Client: My target is a bacterial phosphotyrosine protein phosphatase I domain-containing protein: MRSSYRSGKRTTYMNLDLSLKILSVCNENTTRSVLLEHYLKSLGFLHIVSAGLTPVGFANPLVEELLKTNGIQVNLDDPRGLDDIDIGDFDVVIALSQNGYERLKDFKIKGDLGDAELEYWDIAAPPSFGEVSRAQLLDAYSRLYNDIKAHTKNRFDV

My starting design is an 85-residue minibinder: RRRRLRRAIRRLRRLLRLFRREFGDDDIYGDRLADIYNSLRTERDIRYLAFGLTLSSFRRYVRRRGINVRLQREIIRVARDYLSR

Here is the predicted structure of the unmutated complex.
Amino acid sequence: MRSSYRSGKRTTYMNLDLSLKILSVCNENTTRSVLLEHYLKSLGFLHIVSAGLTPVGFANPLVEELLKTNGIQVNLDDPRGLDDIDIGDFDVVIALSQNGYERLKDFKIKGDLGDAELEYWDIAAPPSFGEVSRAQLLDAYSRLYNDIKAHTKNRFDV
Amino acid sequence: RRRRLRRAIRRLRRLLRLFRREFGDDDIYGDRLADIYNSLRTERDIRYLAFGLTLSSFRRYVRRRGINVRLQREIIRVARDYLSR
């Protein structure tokens, strides 16, 4: 019946605090941090930024392709570093690599993160360029994206 | 324009052939460069090449092997010049 369909549209996910300011960090700001950034934006989060410890000069075109395939139409910006943003301006800082987490702990100890909650999400690094074929790399990114979505759903009860 | 793309691809293929040679036989990174050389057709292929060559893991490998960084830099420069219009 139509009333039971309306009942199935519960608003439990309306508990999300979409105003949270979230910083997503990986090593080079090409892959993991970018995937999390755009997934969070697709959920309606208003204040998402991603950055890297050692940003490189080119966006990852396979990530752009993967996001578009998953209904997220975006032209990716070139990678940015922590020095390009105000790292003290966030409520939650999510490190997606062990190196990133250790570096951000040092910032937090020094007070540079303000009152931000620092989280580490143990997300496996994708294969490097040259280790696998382009097709295998895209496939690895797809699995990585699924892992990131699962962590997100668990963290924010979506 | 399509003519501009063809010129960029010709230049990049020339440079890739020389750069790939630096890796020698039985090198997995050299094999991936050969794959790119053989399939280089579009702007997206140029973006993938440029992206790959800038990664820290790849730069470290090139340095560790003593491979000619001038060829790597020239490939990146040609790709960036094309992509920036």

How does it sit?

Consultant: Binder helix 3 lies across the site, with F51 against the target's T30, N60 and P61, and D45 forming a salt bridge with target R134. The binder's I36, Y48, L53 and F58 gather around target F129, while its A50, T54, I76, R80 and L83 meet the target's own F58. All structures and binding changes here are computed, and none is confirmed by measurement.

Client: Explain what L55→S does to binding.

Consultant: It enhances predicted binding. This binder loop position only grazes target E28, V56 and F129, before and after, so the contacts don't explain the gain. A small polar residue may suit a loop where leucine has little to bury against. This becomes the working design, on which further substitutions build.

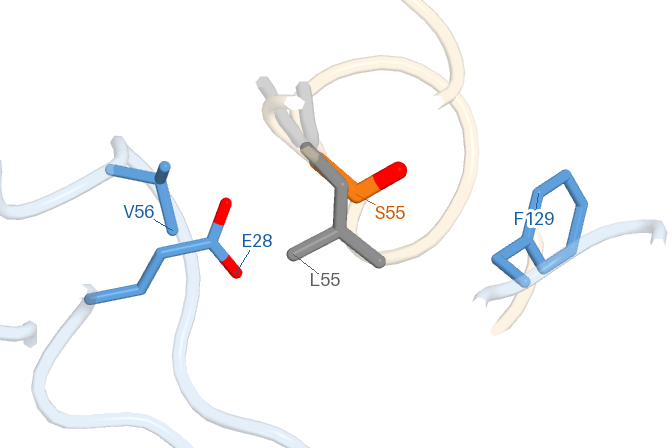
L55→S near target E28, V56 and F129, with the old side chain gray, the new one orange and target residues blue. Each close-up shows one of several predicted models, with close polar atoms joined by dashes; only those that persist from model to model count as bonds in the text.

Client: So if I introduce Y29→H/T54→S/S55→Q, does binding go down?

Consultant: No, it is predicted to hold steady. Binder H29 still rests on target G130, and S54 on target F58. Q55 adds a hydrogen bond to the backbone of target F129, but the combination brings no net gain, so the working design stays.

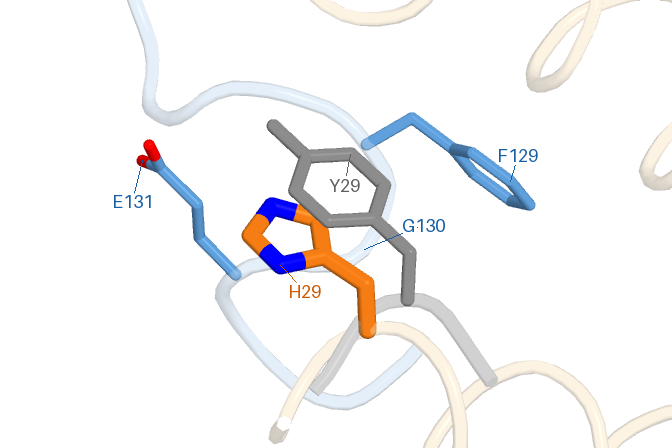
Y29→H beside target F129, G130 and E131.

Client: What happens to affinity when D45→N is introduced?

Consultant: Predicted affinity falls sharply. Binder D45, on helix 3, pairs with target R134, whereas N45 finds no stable partner. Asparagine is about the same size but neutral, which points to the negative charge as what matters. D45 stays.

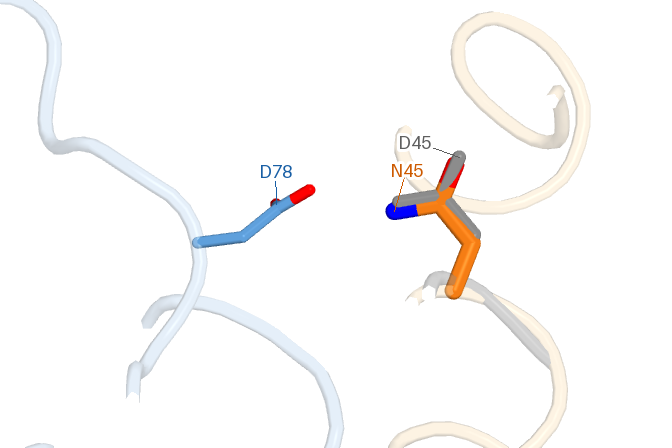
D45→N with target D78, the old binder laid onto the new pose.

Client: Is binding diminished in the R44→E/R47→L/A50→V design?

Consultant: Yes, greatly diminished in the prediction. On binder helix 3, E44 removes a positive charge near target R134 but hardly engages it. L47 keeps target P61 while losing the salt bridge that R47 makes with target E64. V50 still meets target F58, though binder L83 no longer does. The lost bridge is a plausible cause, but this design can't separate the substitutions, and none is kept.

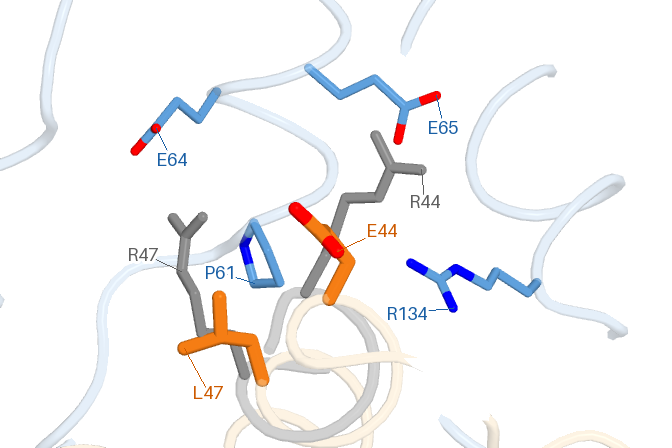
R47→L and R44→E with target P61, E64, E65 and R134.

Client: Is the G52→A design predicted to bind more strongly?

Consultant: No, it is predicted to bind more weakly. Binder G52, on helix 3, only brushes target F129; alanine presses against that ring, and binder R32 now reaches it too. Added contact need not help: the methyl group may crowd the space where the ring sits. The working design keeps glycine.

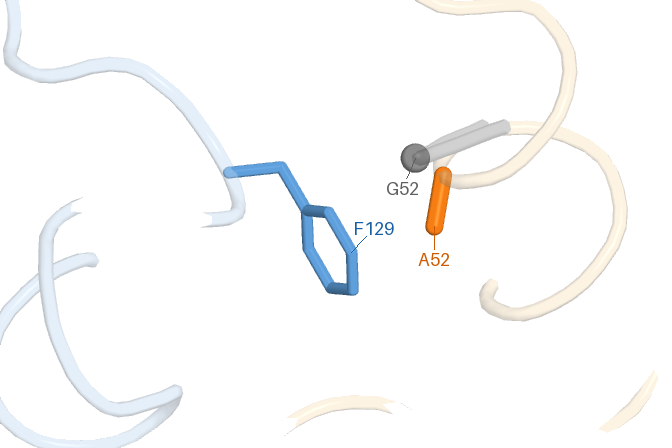
G52→A beside target F129.

Client: Can I order A50→G without worrying about losing binding?

Consultant: Yes, going by the prediction, binding should hold steady. Without its methyl group, this helix 3 position nearly loses touch with target F58. Meanwhile binder A79 meets that ring and binder R80 hydrogen-bonds to the backbone of target G57, which may compensate. With no gain, A50 stays.

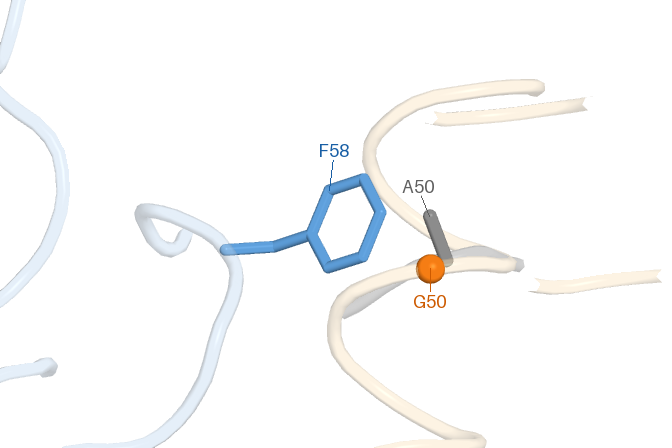
A50→G beside target F58.

Client: Explain what A50→K/F51→S/F58→K does to binding.

Consultant: It severely impairs predicted binding. In the working design, A50 touches target F58, F51 covers target T30, N60 and P61, and the binder's F58, on helix 4, lies against target F129. The variant can't be placed reliably, so its contacts are unknown. Trading these nonpolar groups for charged or polar ones probably strips away hydrophobic packing. The design is dropped.

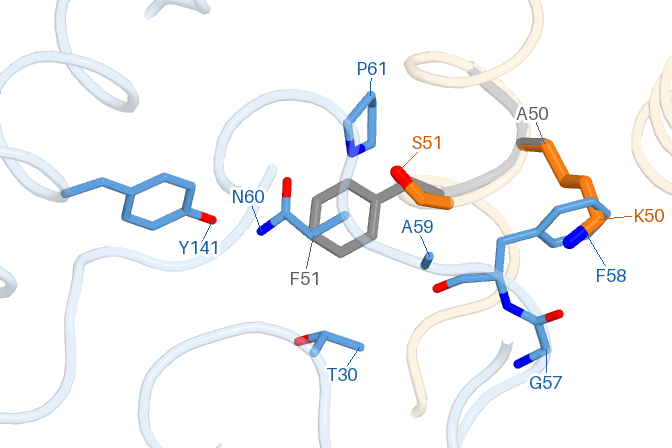
F51→S and A50→K laid onto the earlier design's pose, near target T30, F58, N60 and P61.

Client: So if I introduce R44→N/Y48→F/F58→L, does binding go down?

Consultant: No, modelled binding holds steady. Binder N44 removes the like charge near target R134 but only skims the surface. F48 keeps the tyrosine's contacts with target P61, L62, F129 and R134, and binder L58 still meets target F129, whose backbone gains a hydrogen bond from binder S57. Preserving nonpolar character seems sufficient at 48 and 58, at least in this combination. The working design is unchanged.

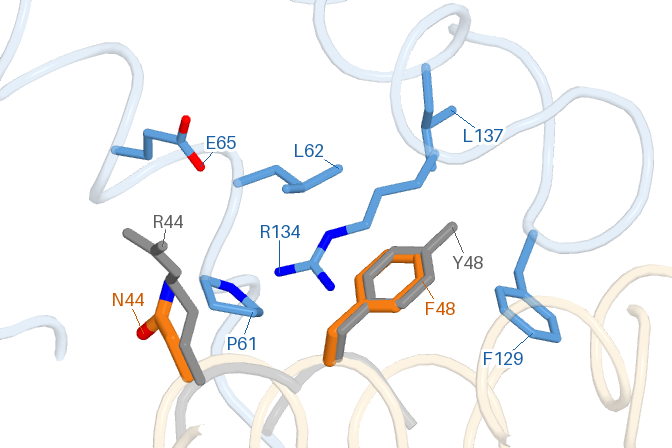
Y48→F and R44→N with target P61, L62, E65, F129 and R134.

Client: What happens to affinity with I28→N/D45→N/F58→Q?

Consultant: Computed affinity falls steeply, and no trustworthy bound arrangement emerges. In the working design, I28 on helix 2 lightly touches target G130 and E131, D45 pairs with target R134, and binder F58 meets target F129. D45→N alone already gives a large predicted loss, so I can't say what the others add. Nothing carries forward.

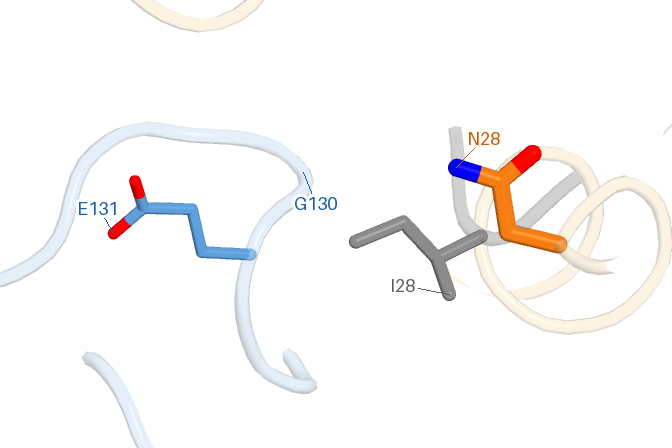
I28→N laid onto the earlier design's pose, near target G130 and E131.

Client: Is binding diminished in the R47→M design?

Consultant: Yes, it is predicted to be much diminished. Methionine preserves this helix 3 position's contact with target P61 but can't form the salt bridge to target E64. That suggests arginine's charged tip is the valuable part, and fits the earlier design containing R47→L. R47 stays.

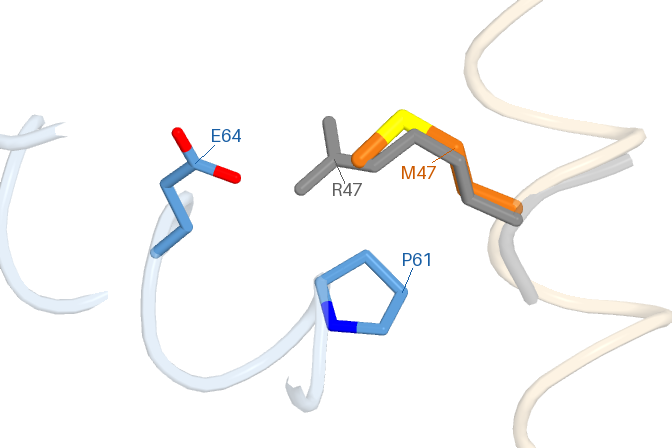
R47→M with target P61 and E64.

Client: Is the S57→L design predicted to bind more strongly?

Consultant: No, it appears comparable in the prediction. On binder helix 4, a hydrogen bond to target S128 gives way to packing against target S128 and E131. It looks like an even trade, and the working design keeps serine.

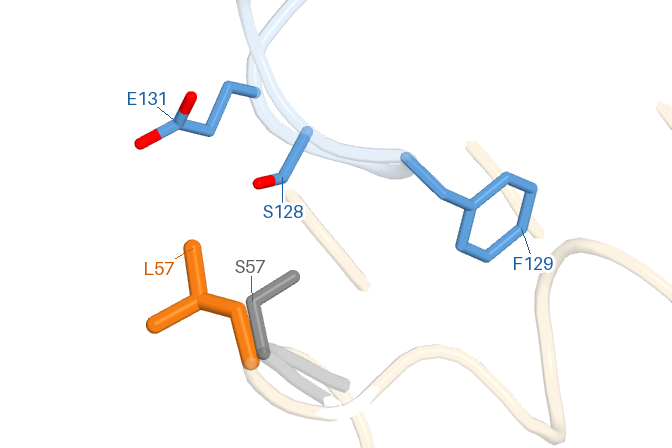
S57→L with target S128, F129 and E131.

Client: Can I order Y29→I/S56→A/R80→E without worrying about losing binding?

Consultant: No, binding is expected to drop. Binder I29 still meets target G130, and E80 still meets target F58. A56, on helix 4, keeps its backbone hydrogen bond to target E28 but loses the one from serine's hydroxyl. That may explain the decline, though the other substitutions could contribute. None is kept.

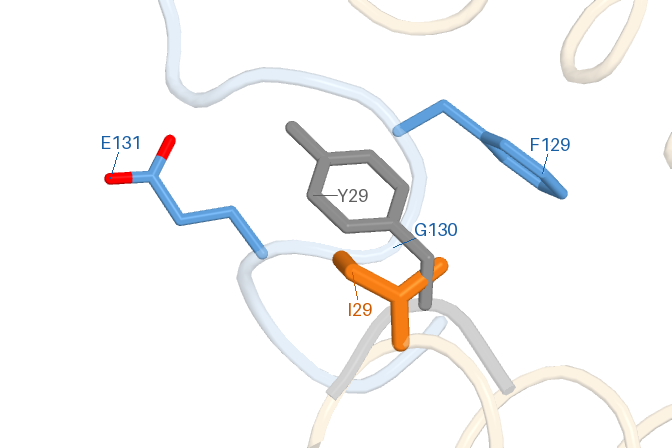
Y29→I beside target F129, G130 and E131.

Client: Explain what Y29→H/R44→F/T54→S does to binding.

Consultant: It enhances modelled binding. Binder R44 holds a positive charge close to target R134, whereas F44 lies against target P61, L62, E65 and R134. H29 reaches target E131 as well as G130, S54 stays on target F58, and binder Y48 gives up target P61. Replacing repulsion with aromatic packing is the likeliest explanation, since the other substitutions brought no gain alongside S55→Q, but R44→F is not isolated. This becomes the working design.

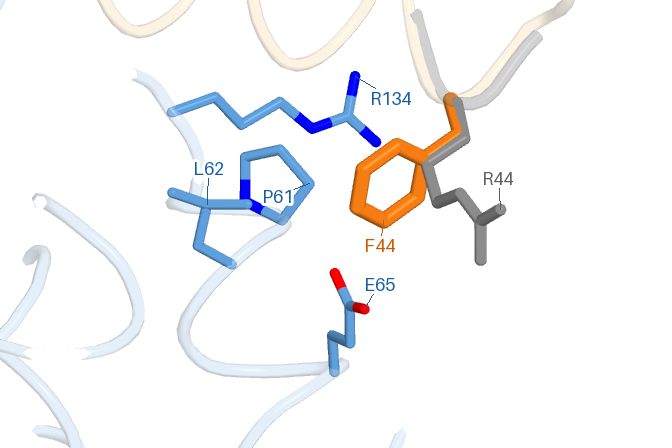
R44→F with target P61, L62, E65 and R134.

Client: So if I now introduce R32→W/L53→V/S54→Y, does binding go down?

Consultant: Yes, predicted binding drops a long way. W32, on binder helix 2, keeps target G130 and trades V132 for F129, while the shorter V53 loses target F129. Y54 spreads from target F58 onto V56 and G57, and binder F51 gains both target phenylalanines. However, binder I36 leaves target F129, F44 leaves target R134, and S56 loses its backbone hydrogen bond to target E28. The size changes may together unsettle the fit, and the design is set aside.

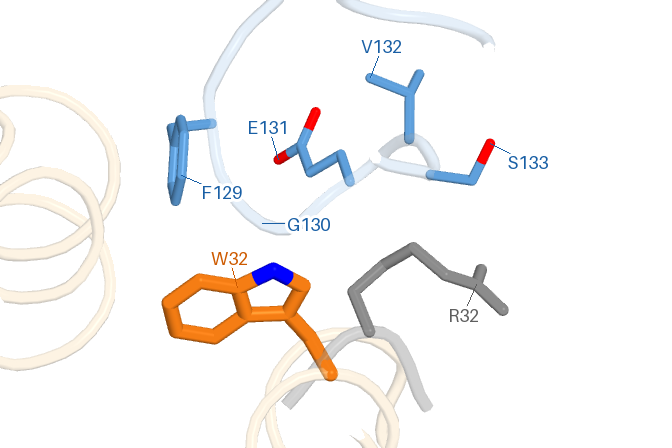
R32→W beside the target loop from F129 to S133.

Client: What happens to affinity when S54→T is introduced?

Consultant: Predicted affinity holds steady. Either residue on binder helix 3 rests against target F58, so T54→S probably contributes little to the earlier gain. The working design keeps S54.

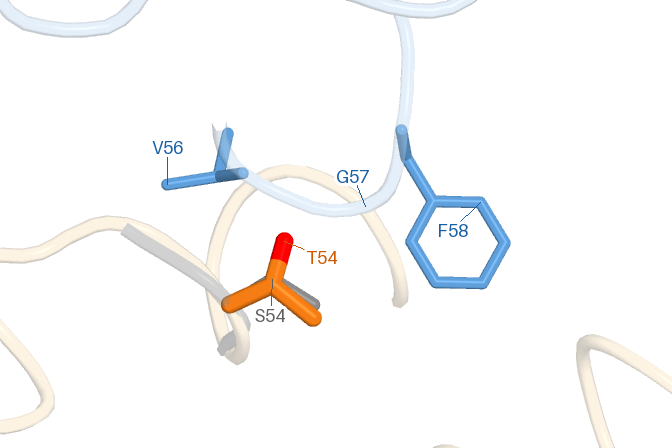
S54→T with target V56, G57 and F58.

Client: Is binding diminished in the A50→F design?

Consultant: Yes, computed binding is diminished. Binder F50 still contacts target F58, but I76 and R80 on helix 5 lose that ring, and H29 loses target E131. The bulky side chain may push helix 5 aside, which would fit glycine being tolerated here. A50 stays.

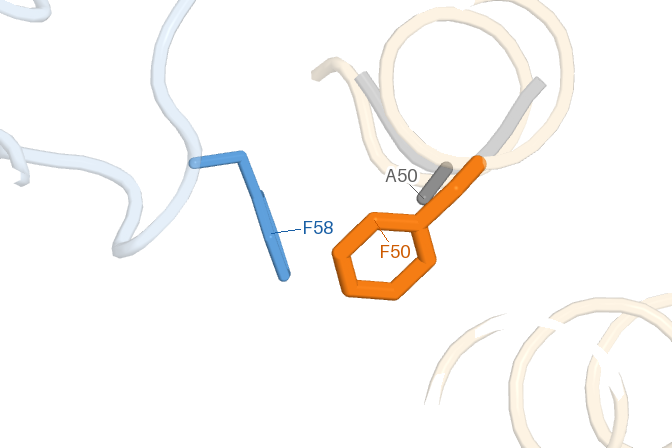
A50→F beside target F58.

Client: Which design comes out best overall?

Consultant: The one carrying Y29→H/R44→F/T54→S/L55→S. It is predicted to bind far better than the starting design, with a confidently modelled interface. Its sequence is: RRRRLRRAIRRLRRLLRLFRREFGDDDIHGDRLADIYNSLRTEFDIRYLAFGLSSSSFRRYVRRRGINVRLQREIIRVARDYLSR

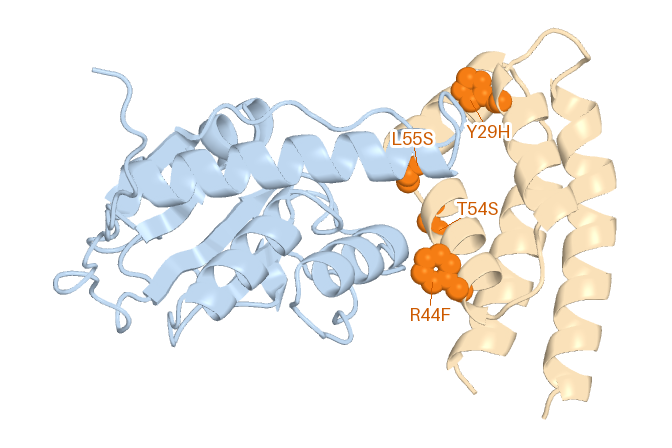
The final complex, with the target pale blue, the binder pale orange and side chains that differ from the start as orange spheres.

Client: What does this target want from a binder?

Consultant: The predictions most clearly favor complementary charges on helix 3: an acidic D45 facing target R134 and a basic R47 facing target E64. They also favor serine over leucine at binder position 55 and, less certainly, an aromatic ring at 44.

Around those, they favor keeping hydrophobic side chains at binder positions 48, 53 and 58 against target F129, F51 against target P61, and the S56 hydroxyl toward target E28, though that evidence comes from combined substitutions. Small residues suit the spots beside the target's phenylalanines: glycine at binder position 52, and alanine or glycine at 50. Binder position 54 accepts serine or threonine, and 57 serine or leucine.

The predictions argue against neutralizing either salt bridge, making the hydrophobic face polar, or adding bulk at 50 or 52, even where it creates new contacts.